# Nanobody variants against a bacterial dihydroorotate dehydrogenase

The surface this nanobody covers is made of loops flanked by helices on one side and strands on the other, with a mix of hydrophobic and acidic side chains. It belongs to a bacterial protein annotated as dihydroorotate dehydrogenase.

Target sequence: MDAEIRLVYVTTPDPDIARAIARDVVAGGLAACANILPGMESLYRWLGKLAQAAETVLILKCRAAGFAALAARVKALHPYDVPCIIALPVSDGTPDYLNWLVRESAGVAMPVDEETM

Starting nanobody: EVQLVESGGGLVQPGGSLRLSCAASGRITKGYVLAWYRQAPGKGRELVAGIVRIGVTKYADSVKGRFTISRDNAKNTLYLQMNSLRPEDTAVYYCAAVRLRFGPVWLHDVDAVDYWGQGTLVTVSS

A model of the two together, with the target as the first chain:
Amino acid sequence: MDAEIRLVYVTTPDPDIARAIARDVVAGGLAACANILPGMESLYRWLGKLAQAAETVLILKCRAAGFAALAARVKALHPYDVPCIIALPVSDGTPDYLNWLVRESAGVAMPVDEETM
Amino acid sequence: EVQLVESGGGLVQPGGSLRLSCAASGRITKGYVLAWYRQAPGKGRELVAGIVRIGVTKYADSVKGRFTISRDNAKNTLYLQMNSLRPEDTAVYYCAAVRLRFGPVWLHDVDAVDYWGQGTLVTVSS
Repeated sequence: MDAEIRLVYVTTPDPDIARAIARDVVAGGLAACANILPGMESLYRWLGKLAQAAETVLILKCRAAGFAALAARVKALHPYDVPCIIALPVSDGTPDYLNWLVRESAGVAMPVDEETM
Repeated sequence: EVQLVESGGGLVQPGGSLRLSCAASGRITKGYVLAWYRQAPGKGRELVAGIVRIGVTKYADSVKGRFTISRDNAKNTLYLQMNSLRPEDTAVYYCAAVRLRFGPVWLHDVDAVDYWGQGTLVTVSS
């Protein structure tokens, strides 16, 4: 069970992009939940120089079996040609949370913004 | 290669409205921000607004609340609805495409733009 879960680390240019991606993949059931952490600073190697930018961290949680579909959808929505989309295995967690995570990342779409309040 | 062709410029009185269009052709991939820039007489080019494929937008402070950028991905067309126009909006307006590869691009740096249109003149005068 524990080896079947992925924590997926994604970087985006800003929180609005992160929220747009998160809403899509959570509503589509590809990820059970998303955490959006604005105010991140990136330093990276680019064209022989040290580049620096402000970015937003988007963390997604999904089944290992669903990672390929999740990553493909995130890439399709992402404004970068080659976005950061990487996964870490979840080695342990509280059973109730992990069970919930498996149930809610089964790829079953839910209706969004149907005026149900 | 990407080609960008603007239209919709013209003469308008202060307080008026115009809608600019930009037809994009060629290999526009998801990794492009489409944007409008403008160049007033004697000034450098400046960012007006930008939009990514999924519809998230950014605006220069000077136009926020008055201008609306939008795109039709099926038609590869970028729009700029300009309301409440002022004489200081007088400029040549350029459609632009900016490729994002591995990280964000500072859109205010005009040297980061990969493709430019030819420009369309907007004159706001009484």

Every complex described here is modelled, and every outcome is a prediction rather than a measurement. Residues are numbered sequentially along each chain, without an antibody numbering scheme. Each step alters the running best version of the binder in its antigen-binding loops, CDR1, CDR2 or CDR3.

Step 1. Tyrosine goes in place of Arg101 in CDR3. The starting design has no reliable docked position, so no contacts can be assigned to the arginine. Computed binding goes up, and the change is kept. Tyr101 rests against target Trp46, Asp81 and Val82, and its backbone hydrogen-bonds to the backbones of the latter two. An aromatic ring probably suits this partly hydrophobic patch better than a flexible, charged side chain.

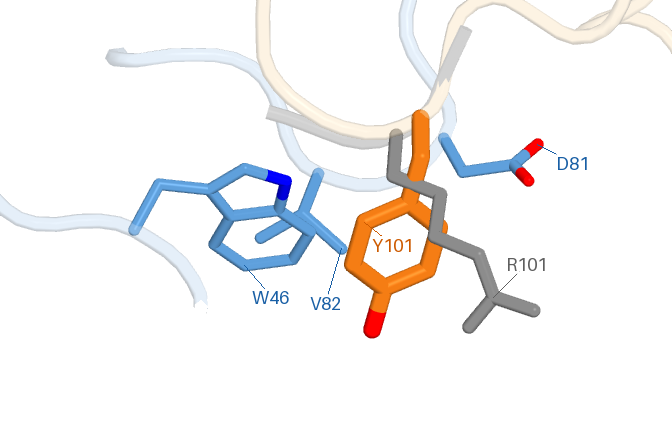
Tyrosine (orange) in place of binder Arg101 (gray), with target Trp46, Asp81 and Val82 in blue. Only one of the repeated predictions is pictured each time, with dashes for its possible hydrogen bonds; only those that persist from model to model count as bonds in the text.

Step 2. CDR2 takes tyrosine in place of Ile54, which lies against Leu77 on a target helix. The variant is far less likely to bind, by the model, and isoleucine stays. The nanobody no longer settles into a dependable position, so there are no new contacts to read. The ring may be too bulky for the space beside the helix.

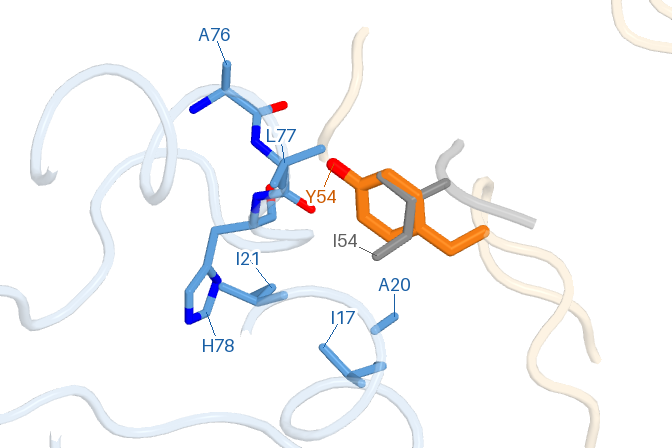
Tyrosine in place of binder Ile54, near target Ile17, Ala20, Ile21 and Leu77.

Step 3. Serine goes in place of Gly31, a CDR1 residue that only grazes target Pro79 and Asp81. This is predicted to improve binding, and serine joins the running best. Ser31 sits against target Asp81 and hydrogen-bonds to its side chain and backbone. A small hydroxyl group seems to give the aspartate a partner that glycine cannot offer.

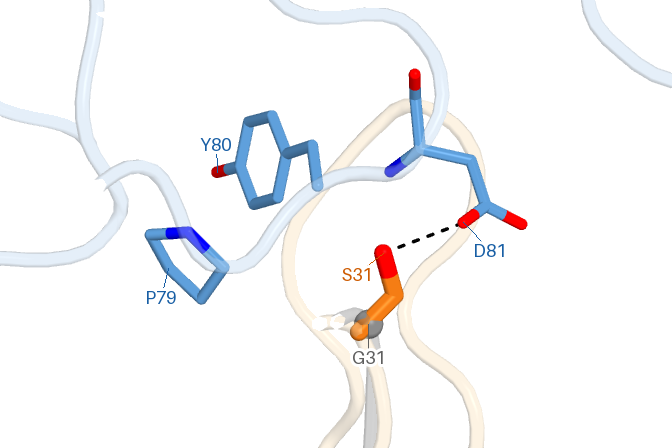
Serine in place of binder Gly31, beside target Pro79, Tyr80 and Asp81.

Step 4. The change is asparagine in place of Leu100 in CDR3. The leucine contacts target Pro79 and Tyr80 and shares a backbone hydrogen bond with Asp81. Computed binding goes down sharply, so leucine remains. The model cannot place the variant with confidence. Asparagine is close to leucine in size but polar, which suggests that these target rings need a hydrophobic partner.

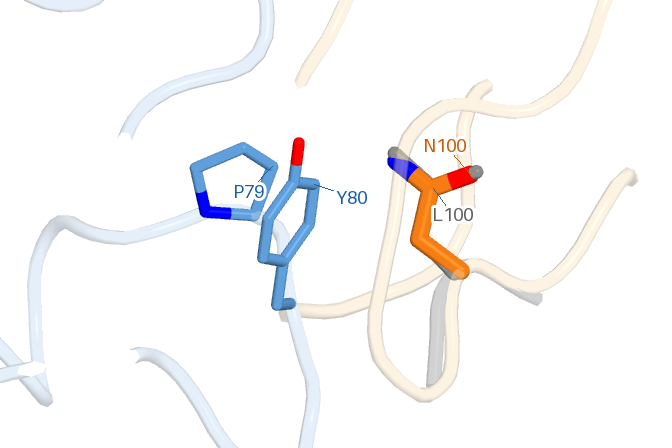
Asparagine in place of binder Leu100, with target Pro79 and Tyr80.

Step 5. Methionine goes in place of Val52, which touches the target's helical Ile17 from CDR2. The nanobody is predicted to bind much more weakly, and the change is dropped. No trustworthy complex emerges. One possibility is that the longer side chain crowds a spot that fits a compact valine.

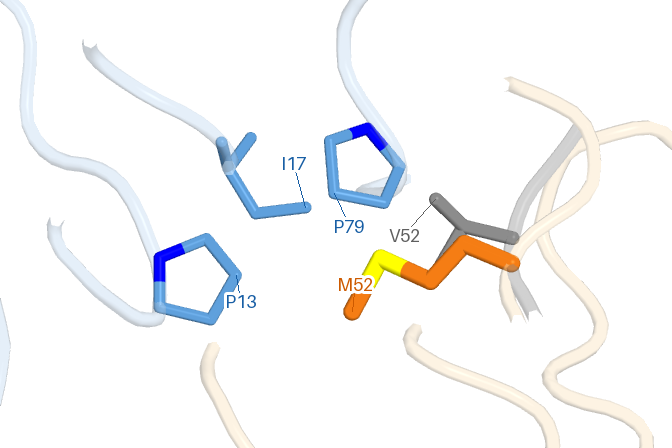
Methionine in place of binder Val52, near target Pro13, Ile17 and Pro79.

Step 6. CDR3 receives proline in place of Tyr101, which contacts target Trp46, Asp81 and Val82. The change is predicted to impair binding and is not kept. In the model, Pro101 retains the backbone pairing but packs only against Trp46, and binder Ser31 loses its bond to the backbone of target Asp81. Reduced packing is a likely cost, and proline may also constrain the loop.

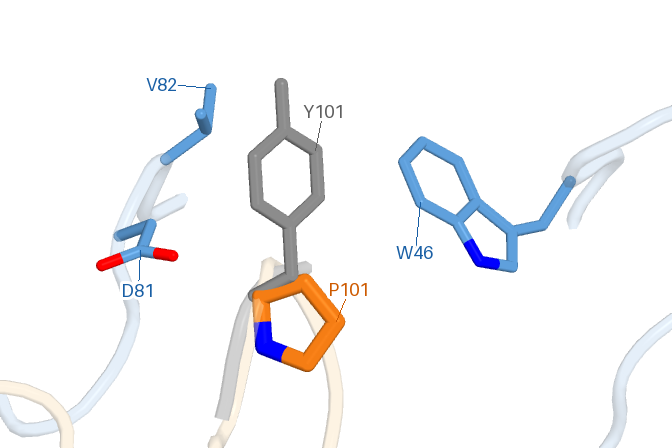
Proline in place of binder Tyr101, with target Trp46, Asp81 and Val82.

Step 7. Histidine goes in place of Lys30 in CDR1. The lysine lies along target Lys75 and Ala76 and hydrogen-bonds to the backbones of Lys75, His78 and Tyr80. Computed binding goes down, and lysine stays. His30 misses the bond to His78 and the packing against Lys75. Binder Ser31 loses its bond to the target backbone, although binder Ile54 picks up target Ala20. A long, positive side chain probably serves the carbonyls at the end of this helix better than a shorter, mostly neutral ring.

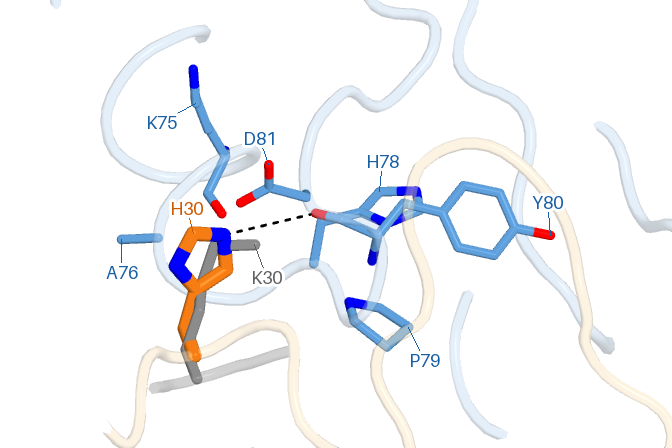
Histidine in place of binder Lys30, beside target Lys75, Ala76, His78 and Tyr80.

Step 8. The change is isoleucine in place of Phe102, a CDR3 residue set against target Tyr44, Trp46 and Val82. By the model, this variant is more likely to bind, and it becomes the running best. Ile102 touches the same residues, so the contacts alone do not explain the gain. The smaller, branched side chain may simply fit more comfortably.

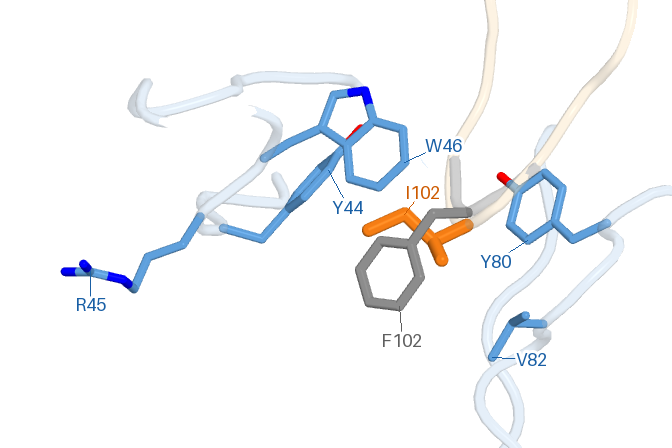
Isoleucine in place of binder Phe102, with target Tyr44, Trp46 and Val82.

Step 9. Phenylalanine goes in place of Tyr101, removing the hydroxyl from the residue that meets target Trp46, Asp81 and Val82. Computed binding is about the same, and the running best keeps tyrosine. Phe101 reproduces the packing and the backbone hydrogen bonds, implying that the ring matters more than its hydroxyl.

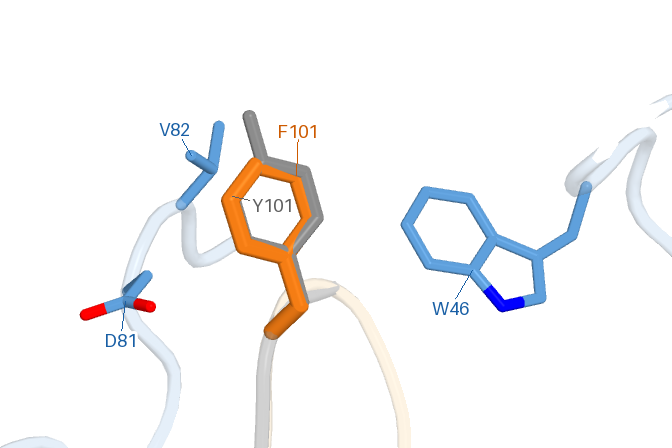
Phenylalanine in place of binder Tyr101, near target Trp46, Asp81 and Val82.

Step 10. Two CDR3 changes come together: tyrosine in place of Leu100 and aspartate in place of Gly103. The leucine rests on target Pro79 and Tyr80, while the glycine brushes Tyr44, Glu55 and Tyr80. The pair is predicted to impair binding severely, and neither is kept. Tyr100 additionally reaches target Pro13 but loses the backbone bond to Asp81, and Asp103 packs and hydrogen-bonds with target Tyr44. In CDR1, Lys30 lets go of target Lys75 and Ala76, while Ser31 gains a bond to the backbone of target Pro79. The larger ring may displace the loop, or the aspartate may sit poorly near target Glu55, but the effects cannot be separated.

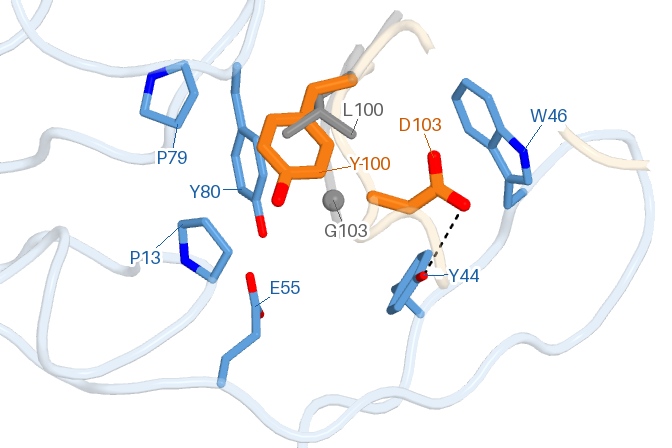
Tyrosine in place of binder Leu100 and aspartate in place of Gly103, with target Pro13, Tyr44, Glu55, Pro79 and Tyr80.

Step 11. Phenylalanine goes in place of Pro104, the CDR3 residue touching target Pro13, Ala53 and Glu55. Computed binding goes down steeply, so proline is retained. Phe104 still meets Pro13 and Ala53, leaves Glu55, and hydrogen-bonds through its backbone to target Tyr80. These shifts hardly account for so large a loss; proline's rigidity may help shape the loop.

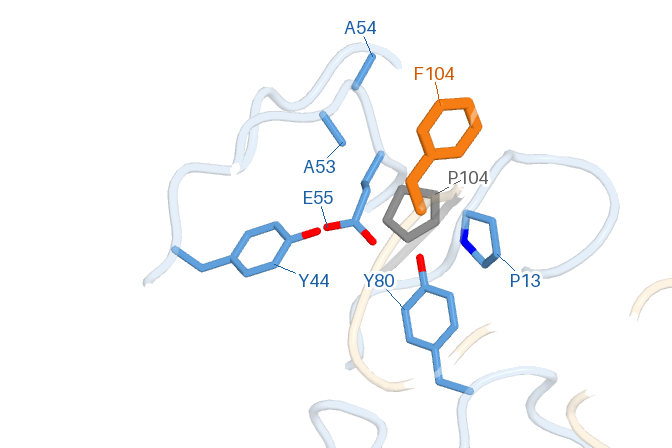
Phenylalanine in place of binder Pro104, beside target Pro13, Ala53, Glu55 and Tyr80.

Step 12. Tyrosine in place of Ile54, the neighbor of target Leu77, is now tried in a binder carrying Ser31 and Ile102. This variant is predicted to bind far more weakly and is set aside. As in step 2, its placement is uncertain, so the gains in the other loops apparently cannot offset a large ring here.

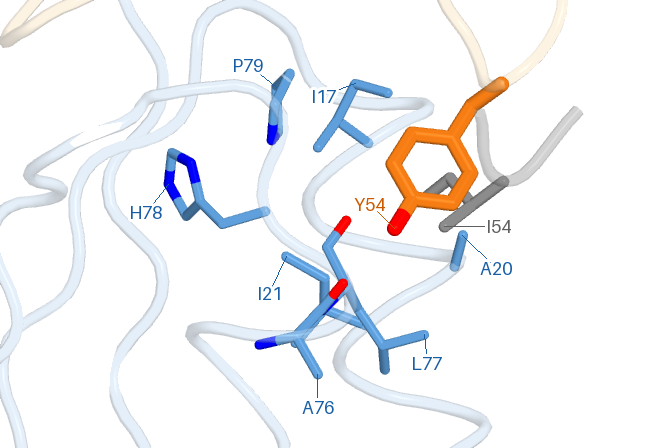
Tyrosine in place of binder Ile54, with target Ile17, Ala20, Leu77 and Pro79.

Step 13. Alanine goes in place of Leu100, shortening the side chain that covers target Pro79 and Tyr80. The model makes this variant less likely to bind, and leucine stays. Ala100 keeps Tyr80 and the backbone bond to target Asp81 but no longer reaches Pro79. Binder Ser31 and Pro104 now touch target Tyr80, and Ser31 loses its bond to the target backbone. The penalty is milder than with asparagine, perhaps because alanine gives up packing without burying a polar group.

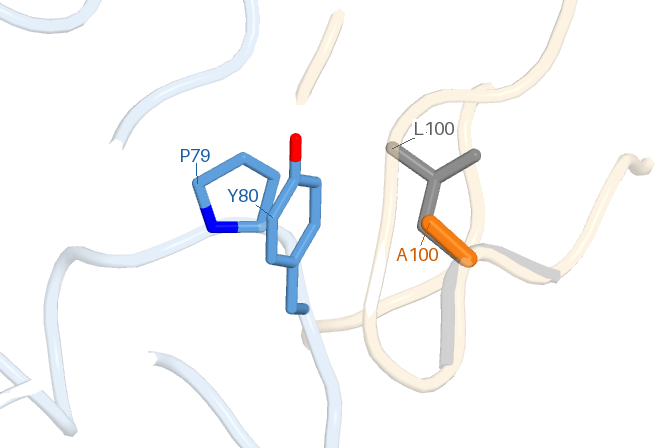
Alanine in place of binder Leu100, near target Pro79 and Tyr80.

Step 14. Proline in place of Tyr101 returns, this time next to binder Ile102, with the tyrosine still contacting target Trp46, Asp81 and Val82. Computed binding goes down, leaving the running best unaltered. The backbone pairing again survives while packing shrinks to Trp46. Binder Ser31 loses its bond to the target backbone, and Pro104 gains target Tyr80. The repeat suggests that backbone pairing does not make up for the missing aromatic ring.

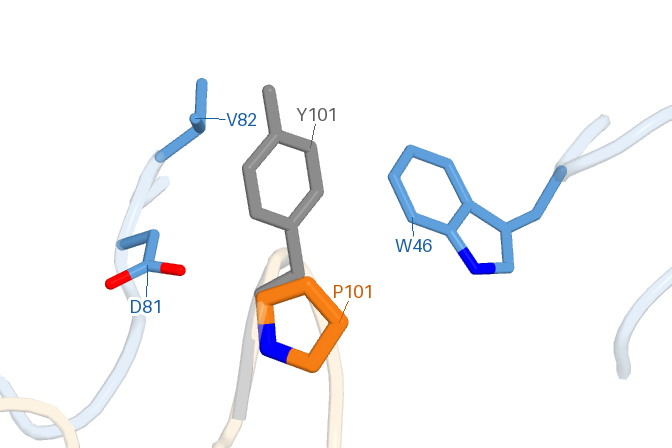
Proline in place of binder Tyr101, beside target Trp46, Asp81 and Val82.

Step 15. CDR1 takes tyrosine in place of Lys30, which touches target Ala76 and bonds to the backbones of Lys75, His78 and Tyr80. Binding is predicted to be much weaker, and the change is discarded. Tyr30 makes no lasting contact with the target, and binder Ser31 and Pro104 shift as in step 14. A bulky, neutral ring seems unable to stand in for lysine's amino group among the backbone carbonyls.

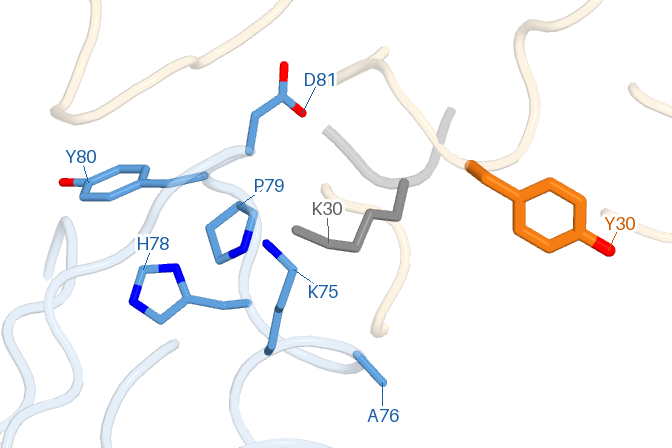
Tyrosine in place of binder Lys30, with target Lys75, Ala76, His78 and Tyr80.

Step 16. Arginine goes in place of Lys30, along with lysine in place of Gly103. The original lysine bonds to the target backbone at the helix end, and the glycine skims target Tyr44, Glu55 and Tyr80. Computed binding holds roughly level, and neither change is carried forward. Arg30 keeps those bonds, adds one to the backbone of target Asp81, and packs against target Lys75, whose like charge is close by. Lys103 meets target Tyr44 and Trp46, binder Ile102 loses Tyr44, and Ser31 and Pro104 again shift as in step 14. Gains and losses may cancel, or each change may be nearly neutral.

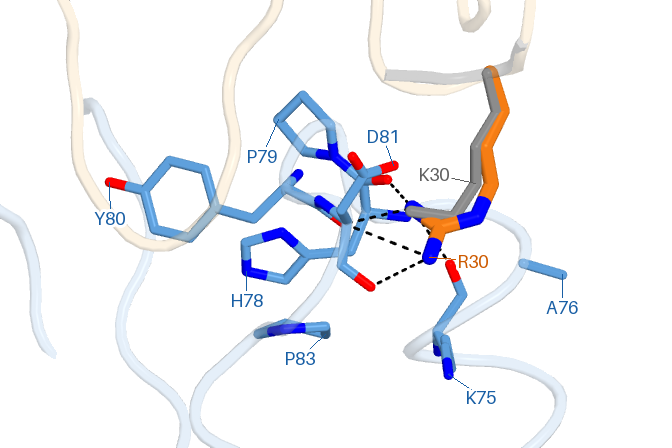
Arginine in place of binder Lys30, near target Lys75, His78, Tyr80 and Asp81.

Step 17. CDR3 receives aspartate in place of Tyr101 and asparagine in place of Asp114. The tyrosine lies against target Trp46, Asp81 and Val82, whereas Asp114 has no persistent target contact. Together they are predicted to impair binding, and both are dropped. Asp101 keeps the backbone pairing but packs only against Trp46 and brings a negative charge near target Asp81. Asn114 stays clear of the target, and binder Pro104 gains target Tyr80. Lost packing and repulsion at position 101 are the likelier causes, though neither change is tested alone.

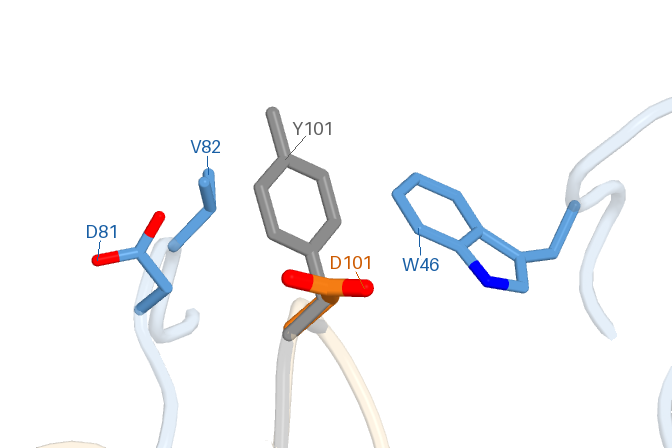
Aspartate in place of binder Tyr101, with target Trp46, Asp81 and Val82.

Step 18. Alanine goes in place of Thr57 in CDR2, and tyrosine in place of Arg99 in CDR3. The threonine has no regular partner on the target, while the arginine forms a salt bridge with target Asp81. The variant is predicted to bind more tightly, and both changes are kept. Tyr99 hydrogen-bonds to Asp81 and lies against it, while Ala57 remains out of contact. Binder Val52 gains target Pro79, and binder Lys58 forms a salt bridge with target Asp14. Meanwhile, target Asp81 loses its side-chain bond with Ser31 and its packing with Tyr101. A closer seating of CDR2 may contribute, but neither change can be credited separately.

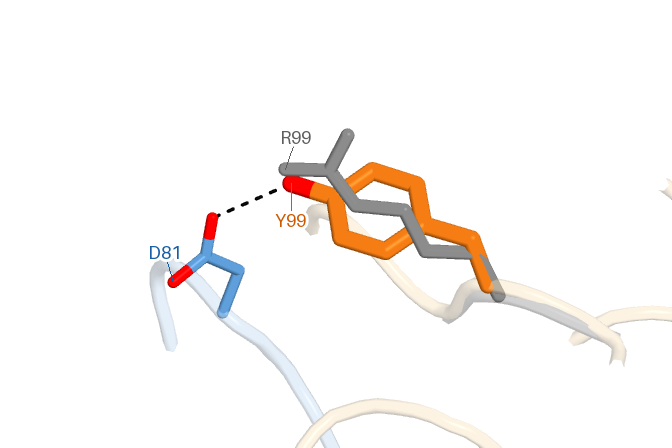
Tyrosine in place of binder Arg99, beside target Asp81.

The best design overall comes from step 18 and carries Ser31, Ala57, Tyr99, Tyr101 and Ile102. It is far more likely to bind than the starting nanobody, by the model, and its interface is predicted with confidence.

Final sequence: EVQLVESGGGLVQPGGSLRLSCAASGRITKSYVLAWYRQAPGKGRELVAGIVRIGVAKYADSVKGRFTISRDNAKNTLYLQMNSLRPEDTAVYYCAAVYLYIGPVWLHDVDAVDYWGQGTLVTVSS

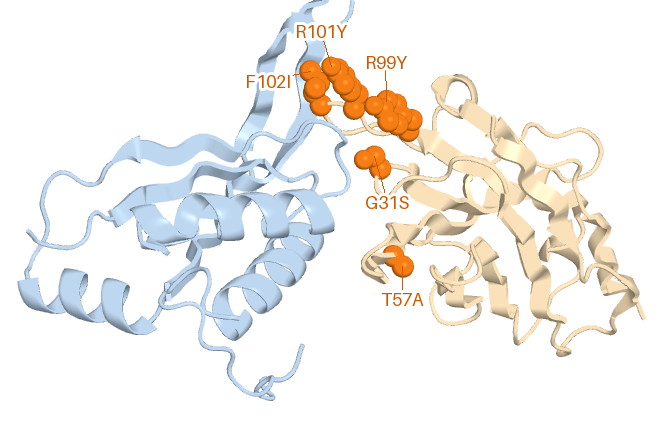
The whole final complex, with the target in pale blue, the binder in pale orange and the side chains that differ from the start as orange spheres.

The predictions favor a binder whose CDR3 pairs its backbone with target Asp81 and Val82 and covers the hydrophobic surface around them. On the binder, that means leucine at 100, tyrosine or phenylalanine at 101, isoleucine over phenylalanine at 102, and proline at 104. Tyrosine at 99, facing target Asp81, is favored in combination with alanine at 57.

In CDR1, the predictions favor serine at 31 and a long, positive side chain at 30 to meet the target backbone. Lysine fills that role, and arginine appears tolerated in a paired change. In CDR2, they favor compact, branched residues at 52 and 54 against target Ile17 and Leu77. Binder Val56 and Lys58 add modelled contacts with target Asp16, Ile17 and Asp14, but are never varied.

The predictions argue against rings at binder position 30, methionine at 52, tyrosine at 54, asparagine or alanine at 100, arginine or proline at 101, and phenylalanine at 104. Tyrosine at 100 and aspartate at 101 or 103 also look unfavorable, though that evidence comes only from paired changes.